# A Minibinder on Enterococcal Dehydroquinate Dehydratase: Reading the Interface

Our target is type I 3-dehydroquinate dehydratase from Enterococcus, an enzyme of the shikimate pathway; the chain shown may be one domain of it.

Target sequence: MKREKQTRKLGGTVKPVIVKNVRIGEGNPKIVVPIVAPTAEDILAEATASQTLDCDLVEWRLDYYENVADFSDVCNLSQQVMERLGQKPLLLTFRTQKEGGEMAFSEENYFALYHELVKKGALDLLDIELFANPLAAQNFIFITKKKREKKFFFFYFFFFNFL

Starting binder, 68 residues: MSLREEAERAVREAREEIPEPIRRRAREFRERGYYYLLDVPVDGDLFAVKFTFDDDGELIFLGAFLIL

Structure prediction before any mutation:
């Protein structure tokens, strides 16, 4: 009994998630500044401005981007955004309209966008929502990790928020 | 206690524990928007909680996530 309590008390089994110079899992809460602009010009201007802000991470809300349905364009733009951010981690988020986002995508288009971003885009973290059937999200993560896409950390939208 | 309840409790505790220098740093982003990302370790998993504060200093919970 004492061994189990000592193990649980001493055995912090969670390792921090280290992304560039940011250690998620340690220290104070991180400050995230979202880019919510609709045009590539404004998105890049916001990315440049974020370079000198005293924030820990930058999120690009893809659902605000007027050309988000053009996956090649989004991938190219993500590379330019990441270049502007330097050592600040880039979190990509498409927030679906059902969850309060700006753009309606089918589940198929949502994961097609994310597949293209992982393959051809630039990101450090990806925010993945659960749908009514979470198997699609789990399959995406499994396929991506099996292909050894280890440069990304996934935020898996918390399943318990729907229970 | 459920994972959701653990995350909500961690957010409330973080509200009281965020040092003033960090709060002041975050206020520089008011016009741009910002939120905090709080890590919550639960049973060997690492969760992230997104939250912010309104103009009255009241907590706004934006969601909880599992980090993989």
């Amino acid at each position: 009994m004492k061994r189990e309590k000592q193990t649980r008390k001493l055995g912090g089994t969670v390792k921090p998630v280290i992304v560039k110079n940011v250690r998620i899992g340690e220290g104070n809460p991180k400050i995230v500044v979202p880019i919510v602009a609709p045009t590539a010009e404004d998105i890049l201007a916001e990315a440049t401005a974020s370079q000198t802000l005293d924030c820990d991470l930058v999120e690009w809300r893809l659902d605000y981007y007027e050309n988000v349905a053009d996956f090649s364009d989004v991938c190219n733009l993500s590379q330019q955004v990441m270049e502007r951010l330097g050592q600040k981690p880039l979190l990509l988020t498409f927030r679906t309209q059902k969850e309060g986002g700006e753009m309606a995508f089918s589940e198929e288009n949502y994961f097609a966008l994310y597949h293209e971003l992982v393959k051809k885009g630039a990101l450090d973290l990806l925010d993945i929502e659960l749908f009514a059937n979470p198997l699609a999200a789990q399959n995406f993560i499994f396929i991506t990790k099996k292909k050894r896409e280890k440069k990304f950390f996934f935020f898996y939208f918390f399943f318990f928020n729907f229970l | 206690m459920s994972l959701r309840e653990e995350a909500e409790r961690a957010v409330r505790e973080a509200r009281e524990e965020i040092p003033e220098p960090i709060r002041r740093r975050a206020r520089e982003f008011r016009e741009r928007g910002y939120y905090y990302l709080l890590d919550v370790p639960v049973d060997g998993d690492l969760f992230a909680v997104k939250f912010t504060f309104d103009d009255d200093g009241e907590l706004i919970f934006l969601g909880a996530f599992l980090i993989l």

The structures are modelled, and the binding effects, plausible as they may be, are predicted rather than measured.

Now the site. The target offers a nonpolar strand, I31 to V33, with P29 beside it, and an aromatic stretch from F153 to F160. Between them lie two acids, E59 and D127, with the basic R95 close by. The binder answers with two helices and three strands. Its strand 1 pairs with the target around V32, and its strand 3 pairs with the aromatic stretch. Its helix 2 places F29 over I31, V33 and L53, and R25 beside D54.

Each mutant starts from the running best, which at first is the starting binder.

## 1. R32→L + L46→V + K50→F + I67→V

In the running best, R32 forms a salt bridge with target E46, and K50 forms them with E59 and D127. L46 rests on V14 and G25, and I67 on F155.

In the R32→L + L46→V + K50→F + I67→V variant, the binder's hold on the target is predicted to be weaker. The running best stays. The pose changes: F50 only grazes I24, and the other three lose steady contact. Losing the salt bridges probably matters, though the four replacements can't be separated.

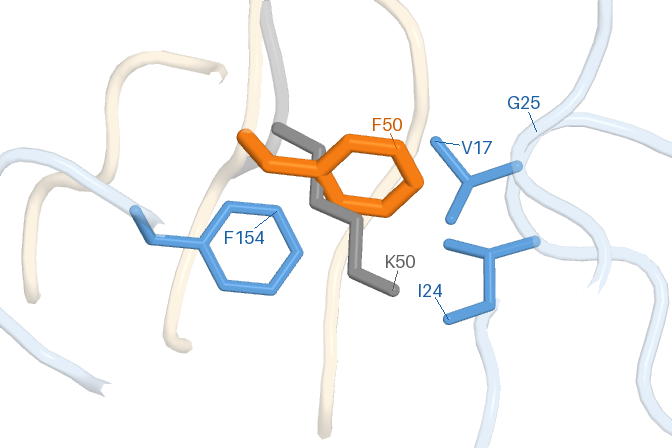
K50→F, with the old binder laid onto the new pose: old side chain gray, new one orange, target residues V17, I24, G25 and F154 blue. Each close-up shows one of several predicted models, with close polar atoms joined by dashes; the text follows the consensus of the predictions, so the two can differ.

## 2. F29→N + G33→V + Y36→E + A64→Q

F29 sits in a target pocket of I31, V33, L53, D54 and C55. Y36 covers P29 and I31, while G33 and A64 make only light contact.

Owing to F29→N + G33→V + Y36→E + A64→Q, the complex is predicted to weaken greatly, and we keep the running best. The model settles on no reliable arrangement, so new contacts can't be read. Polar N29 is probably a poor substitute for an aromatic ring on this nonpolar surface.

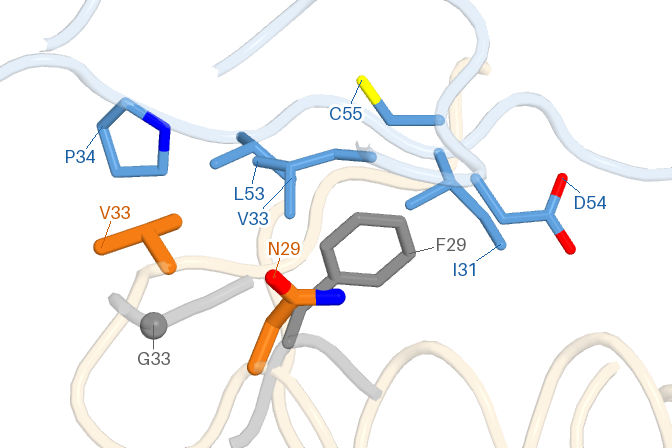
F29→N and G33→V beside target residues I31, V33, P34, L53, D54 and C55.

## 3. Y34→W

One replacement this time. Y34, in the loop before strand 1, lightly touches target residues I31 to P34.

For this binder, Y34→W is predicted to hinder binding, so it isn't carried forward. Yet W34 gains contact with V33 and L53, and the binder's I67 now reaches V17. The contacts don't explain the loss.

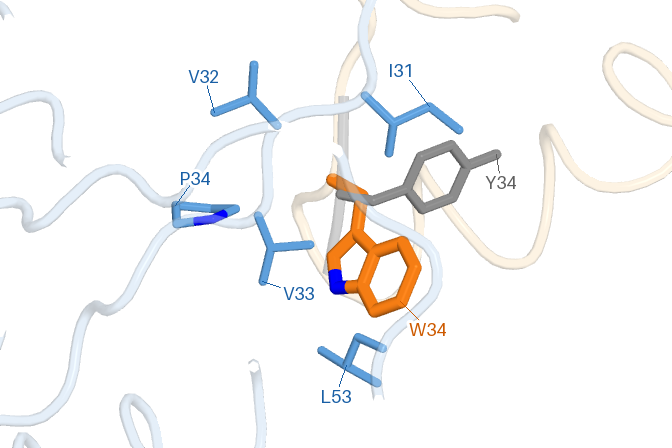
Y34→W beside target residues I31, V32, V33, P34 and L53.

## 4. R4→Q + Y36→E + D45→W + K50→R

R4 brushes F160 and N161 on the target, and D45 brushes V14. Y36 covers P29 and I31; K50 bridges E59 and D127.

If the binder is given R4→Q + Y36→E + D45→W + K50→R, it will likely bind the target worse. The running best stands. The pose shifts: W45 finds G11, but R50 makes neither salt bridge, F29 leaves I31, and E36 lands near E59. Two like charges there probably repel, though that is only one of four changes.

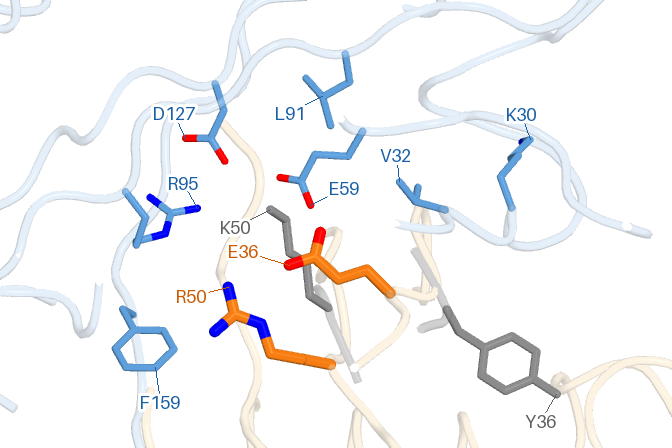
Y36→E and K50→R beside target residues K30, V32, E59, L91, R95, D127 and F159.

## 5. F29→W + L37→I + K50→E + L66→N

F29 fills its pocket around I31 and L53. L37 touches F155 and pairs through its backbone with K30; L66 pairs likewise with Y156. K50 bridges the two acids.

In the F29→W + L37→I + K50→E + L66→N variant, the binder's hold on the target is predicted to be much weaker, and the running best is unchanged. No dependable pose emerges. The likeliest trouble is E50, a negative charge placed where E59 and D127 are already negative.

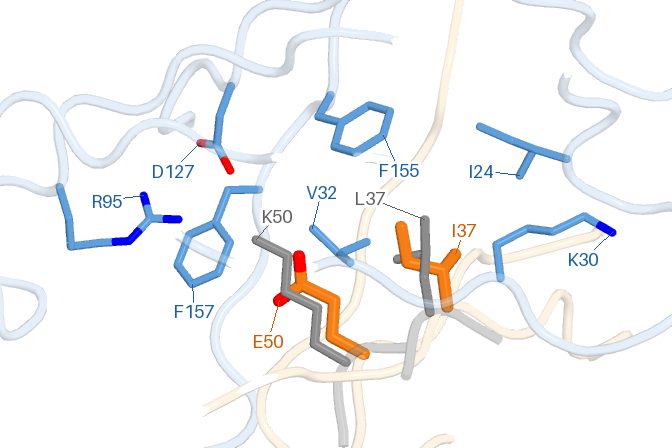
L37→I and K50→E beside target residues I24, K30, V32, R95, D127, F155 and F157.

## 6. R4→E + Y35→W + F47→R + F65→I

Y35 pairs with V32 through its backbone and hydrogen-bonds to E59. F47 meets F158, F65 covers F155 to F157, and R4 makes only light contact.

Owing to R4→E + Y35→W + F47→R + F65→I, the complex is predicted to weaken; none of this is kept. In a shifted pose, W35 keeps V32 but loses both hydrogen bonds, R47 touches nothing steadily, and I65 keeps only F155. E4 does gain F160. The lost hydrogen bonds and aromatic contacts plausibly outweigh that.

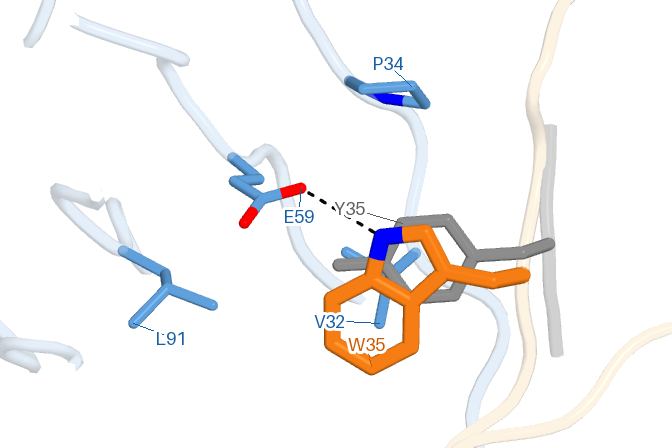
Y35→W beside target residues V32, P34, E59 and L91.

## 7. A26→V + F29→V + L38→H + L46→K

A26 grazes I31, F29 fills its pocket, L38 lies on P29, and L46 touches V14 and G25.

For this binder, A26→V + F29→V + L38→H + L46→K is predicted to hinder binding. The running best remains the start. H38 keeps P29 and K46 keeps V14, but V26 has no steady contact and V29 reaches only V33. Valine is probably too small to fill the space phenylalanine did.

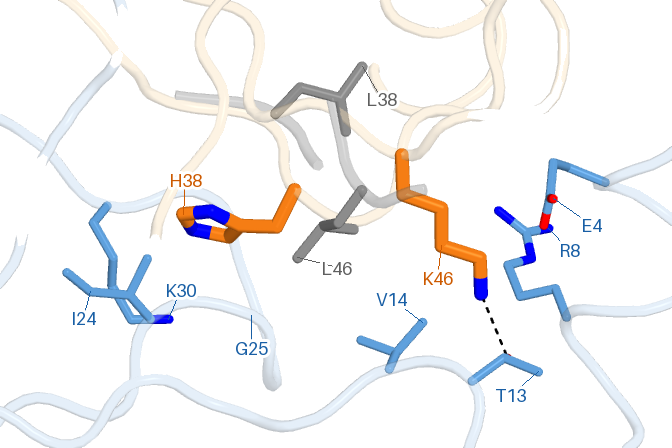
L46→K and L38→H, with the old binder laid onto the new pose, near target residues E4, R8, T13, V14, I24, G25 and K30.

## 8. Y34→W + D39→L + P41→D + F51→L

Y34→W returns, in company. D39 hydrogen-bonds to the backbone of target G25, P41 rests on V14, and F51 touches nothing steadily.

If the binder is given Y34→W + D39→L + P41→D + F51→L, it will likely bind the target better. All four carry forward. W34 covers I31, V33 and L53, and L39 reaches V17, I24 and G25. L39 probably suits that nonpolar patch better than an acid. W34 can't take the credit alone, given how it fared by itself.

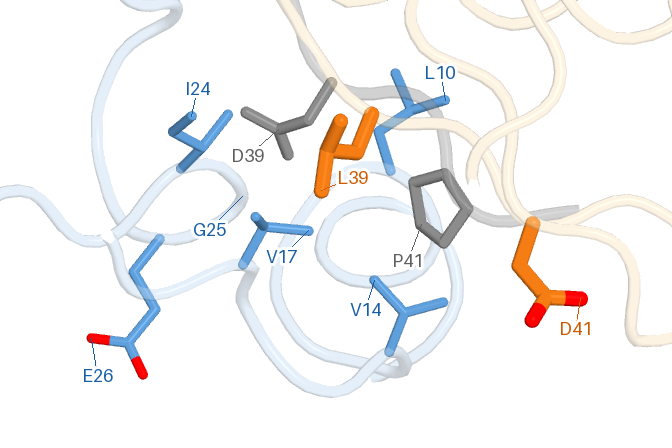
D39→L and P41→D beside target residues L10, V14, V17, I24, G25 and E26.

## 9. L68→R

L68, at the binder's C-terminus, lightly touches I141 and Y156.

In the L68→R variant, the binder's hold on the target is predicted to be weaker, so L68 stays. R68 only grazes K145. Both are positively charged, which is probably unfavorable.

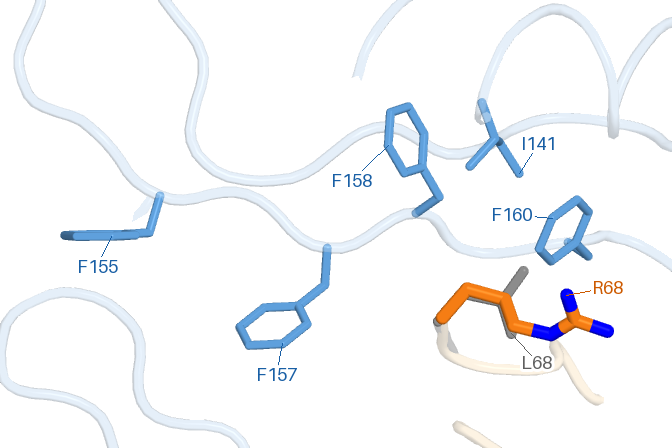
L68→R beside target residues I141, F155, F157, F158 and F160.

## 10. D41→I

D41, now part of the running best, grazes V14.

Owing to D41→I, the complex is predicted to weaken greatly, and D41 stays. This is puzzling: I41 sits more firmly on V14, and the binder's F65 also gains Y156. Nothing in the contacts accounts for so large a loss.

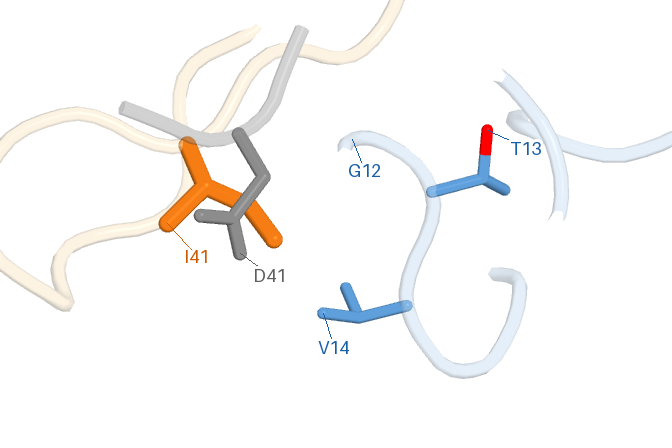
D41→I beside target residues G12, T13 and V14.

## 11. I67→V

In the running best, I67 in strand 3 leans on V17.

For this binder, I67→V is predicted to help binding, and V67 carries forward. It rests on F155 instead, and the binder's A48 joins it there. The smaller side chain may simply fit better against that ring. As the only replacement, it earns the credit.

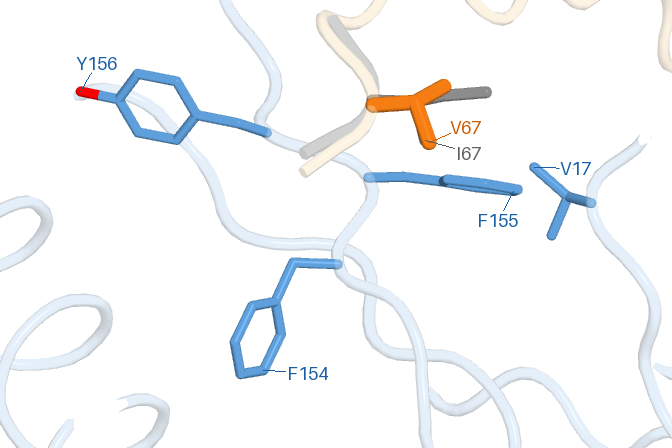
I67→V beside target residues V17, F154, F155 and Y156.

## 12. P19→I + A48→K + A64→L + L68→E

P19 rests on P29 and A48 on F155. A64 lightly touches F157 to F159. L68 covers I141 and Y156 and pairs through its backbone with F154.

If the binder is given P19→I + A48→K + A64→L + L68→E, it will likely bind the target much worse. The running best holds. The model finds no trustworthy pose. Charges at 48 and 68, where nonpolar side chains had met the target, are a plausible cause.

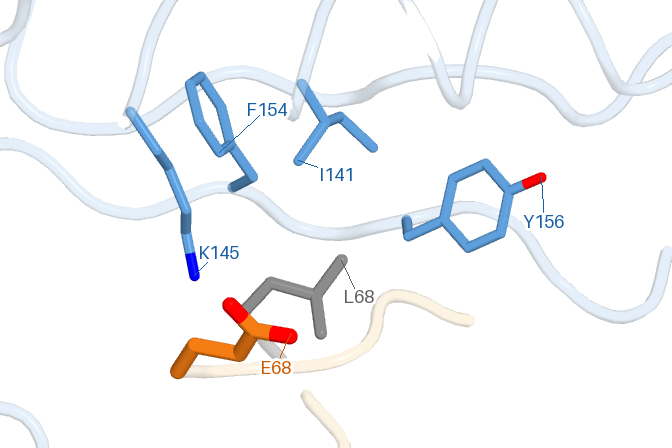
L68→E, with the variant laid onto the earlier design's pose, near target residues I141, K145, F154 and Y156.

## 13. Y36→V + K50→R + F65→Q + L68→V

Y36 covers P29 and I31. K50 bridges D127, F65 lies along F155 to F157, and L68 meets I141 and Y156.

In the Y36→V + K50→R + F65→Q + L68→V variant, the binder's hold on the target is predicted to be stronger, and all four carry forward. R50 bridges both E59 and D127. Q65 hydrogen-bonds to D127 and to the backbone of F155 while keeping its aromatic neighbors. V36 keeps P29, and V68 keeps I141 and its backbone pairing. Better-matched partners for the acids probably help, but the shares can't be divided.

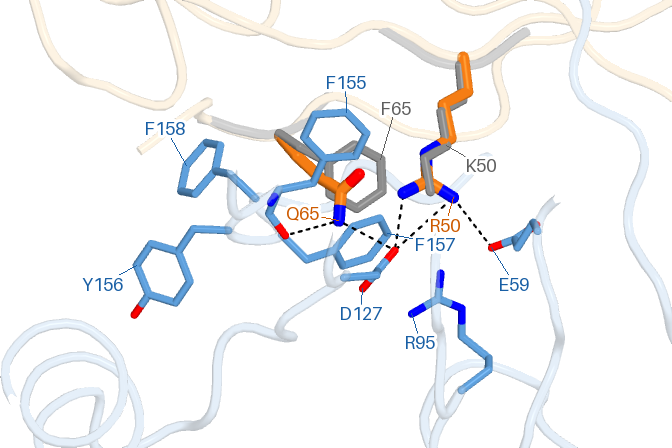
F65→Q and K50→R beside target residues E59, R95, D127, F155, Y156, F157 and F158.

## 14. P19→A + V36→R + L37→M + L38→I

P19, V36 and L38 all rest on P29. L37 touches I24, V32 and F155 and pairs with K30.

Owing to P19→A + V36→R + L37→M + L38→I, the complex is predicted to weaken greatly; the running best stays. M37 and I38 keep their contacts, and R36 even adds I31. But A19 loses P29, and elsewhere the binder's I22, W34 and F61 each lose a nonpolar contact. That shrinking nonpolar surface is the likely cost.

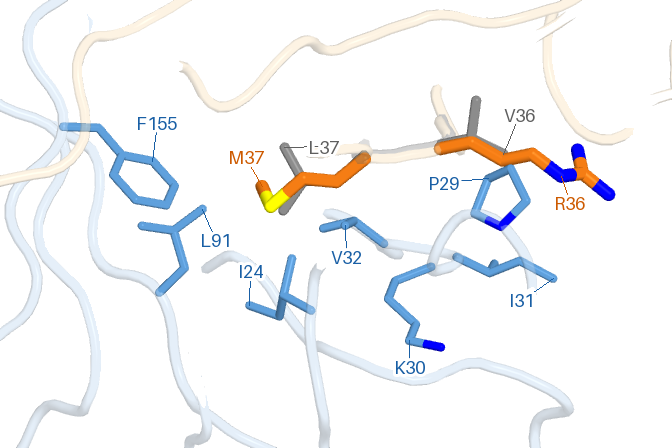
L37→M and V36→R beside target residues I24, P29, K30, I31, V32, L91 and F155.

## 15. L37→H + Q65→H + V67→L + V68→Y

L37 holds I24, V32 and F155; Q65 bonds to D127 and the F155 backbone; V67 rests on F155; V68 meets I141 and F154.

For this binder, L37→H + Q65→H + V67→L + V68→Y is predicted to hinder binding severely, so nothing is kept. The pose shifts. H37 pairs with V32 but loses its nonpolar contacts, H65 keeps only D127, L67 grazes F155, and Y68 loses its backbone pairing. A polar ring at 37 probably suits this greasy spot poorly.

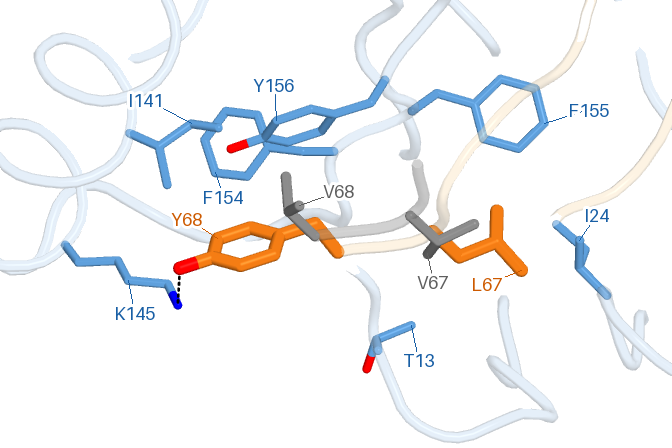
V68→Y and V67→L beside target residues T13, I24, I141, K145, F154, F155 and Y156.

## 16. R9→H + W34→F + Y35→F + L46→I

R9 has no steady contact. W34 covers I31, V33 and L53, Y35 bonds to E59 and pairs with V32, and L46 rests on V14.

If the binder is given R9→H + W34→F + Y35→F + L46→I, it will likely bind the target much worse. The running best survives. F34 makes only light contact, while F35 keeps V32 but, lacking a hydroxyl, loses E59. That lost hydrogen bond is a likely contributor. I46 keeps V14, and R25 gains a salt bridge with D56.

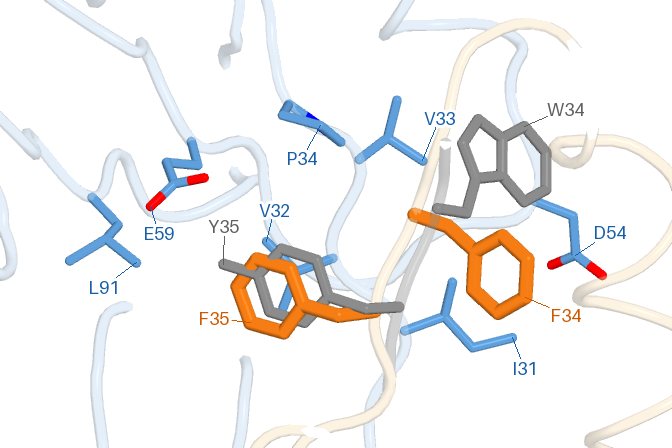
Y35→F and W34→F beside target residues I31, V32, V33, P34, D54, E59 and L91.

## The best design

The overall best is the mutant from section 13, with the replacements carried forward from sections 8 and 11. It is predicted to bind far better than the start.

Final binder: MSLREEAERAVREAREEIPEPIRRRAREFRERGWYVLLLVDVDGDLFAVRLTFDDDGELIFLGAQLVV

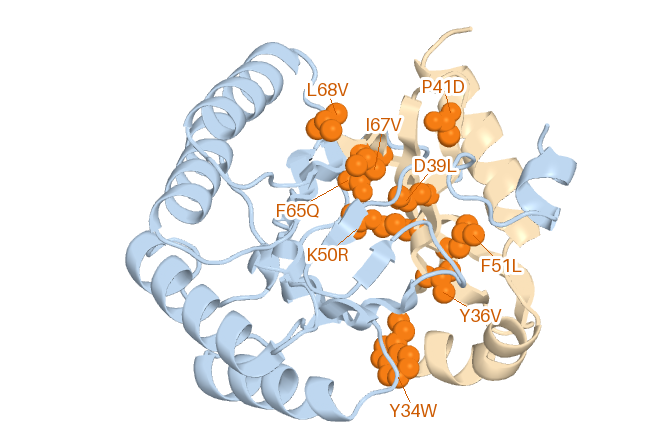
The whole final complex, target pale blue and binder pale orange, with side chains that differ from the start as orange spheres.

## What this target wants from a binder

The predictions favor a nonpolar strand 1 with one polar exception. Leucine at 37 and 39 suits I24 and its neighbors. Y35 should probably stay, since both mutants that lost its bond to E59 fared worse. At 36, valine appears in the best design, while glutamate and arginine appear only in losing combinations.

Beside E59 and D127, position 50 wants a positive charge. Arginine works in the final setting but not in every one; phenylalanine and glutamate came with losses. Q65 adds a polar partner for D127.

Against the aromatic stretch, keep 67 and 68 nonpolar and modest in size: valine at 67 helped on its own, and arginine at 68 hurt on its own. On helix 2, keep F29, as asparagine, tryptophan and valine all sat in losing mutants. W34 seems to depend on its surroundings, and D41 is best left alone, for reasons the contacts don't reveal.

Above all, avoid acids near E59 and D127, charge at the binder's C-terminus, and the assumption that more contact means tighter predicted binding.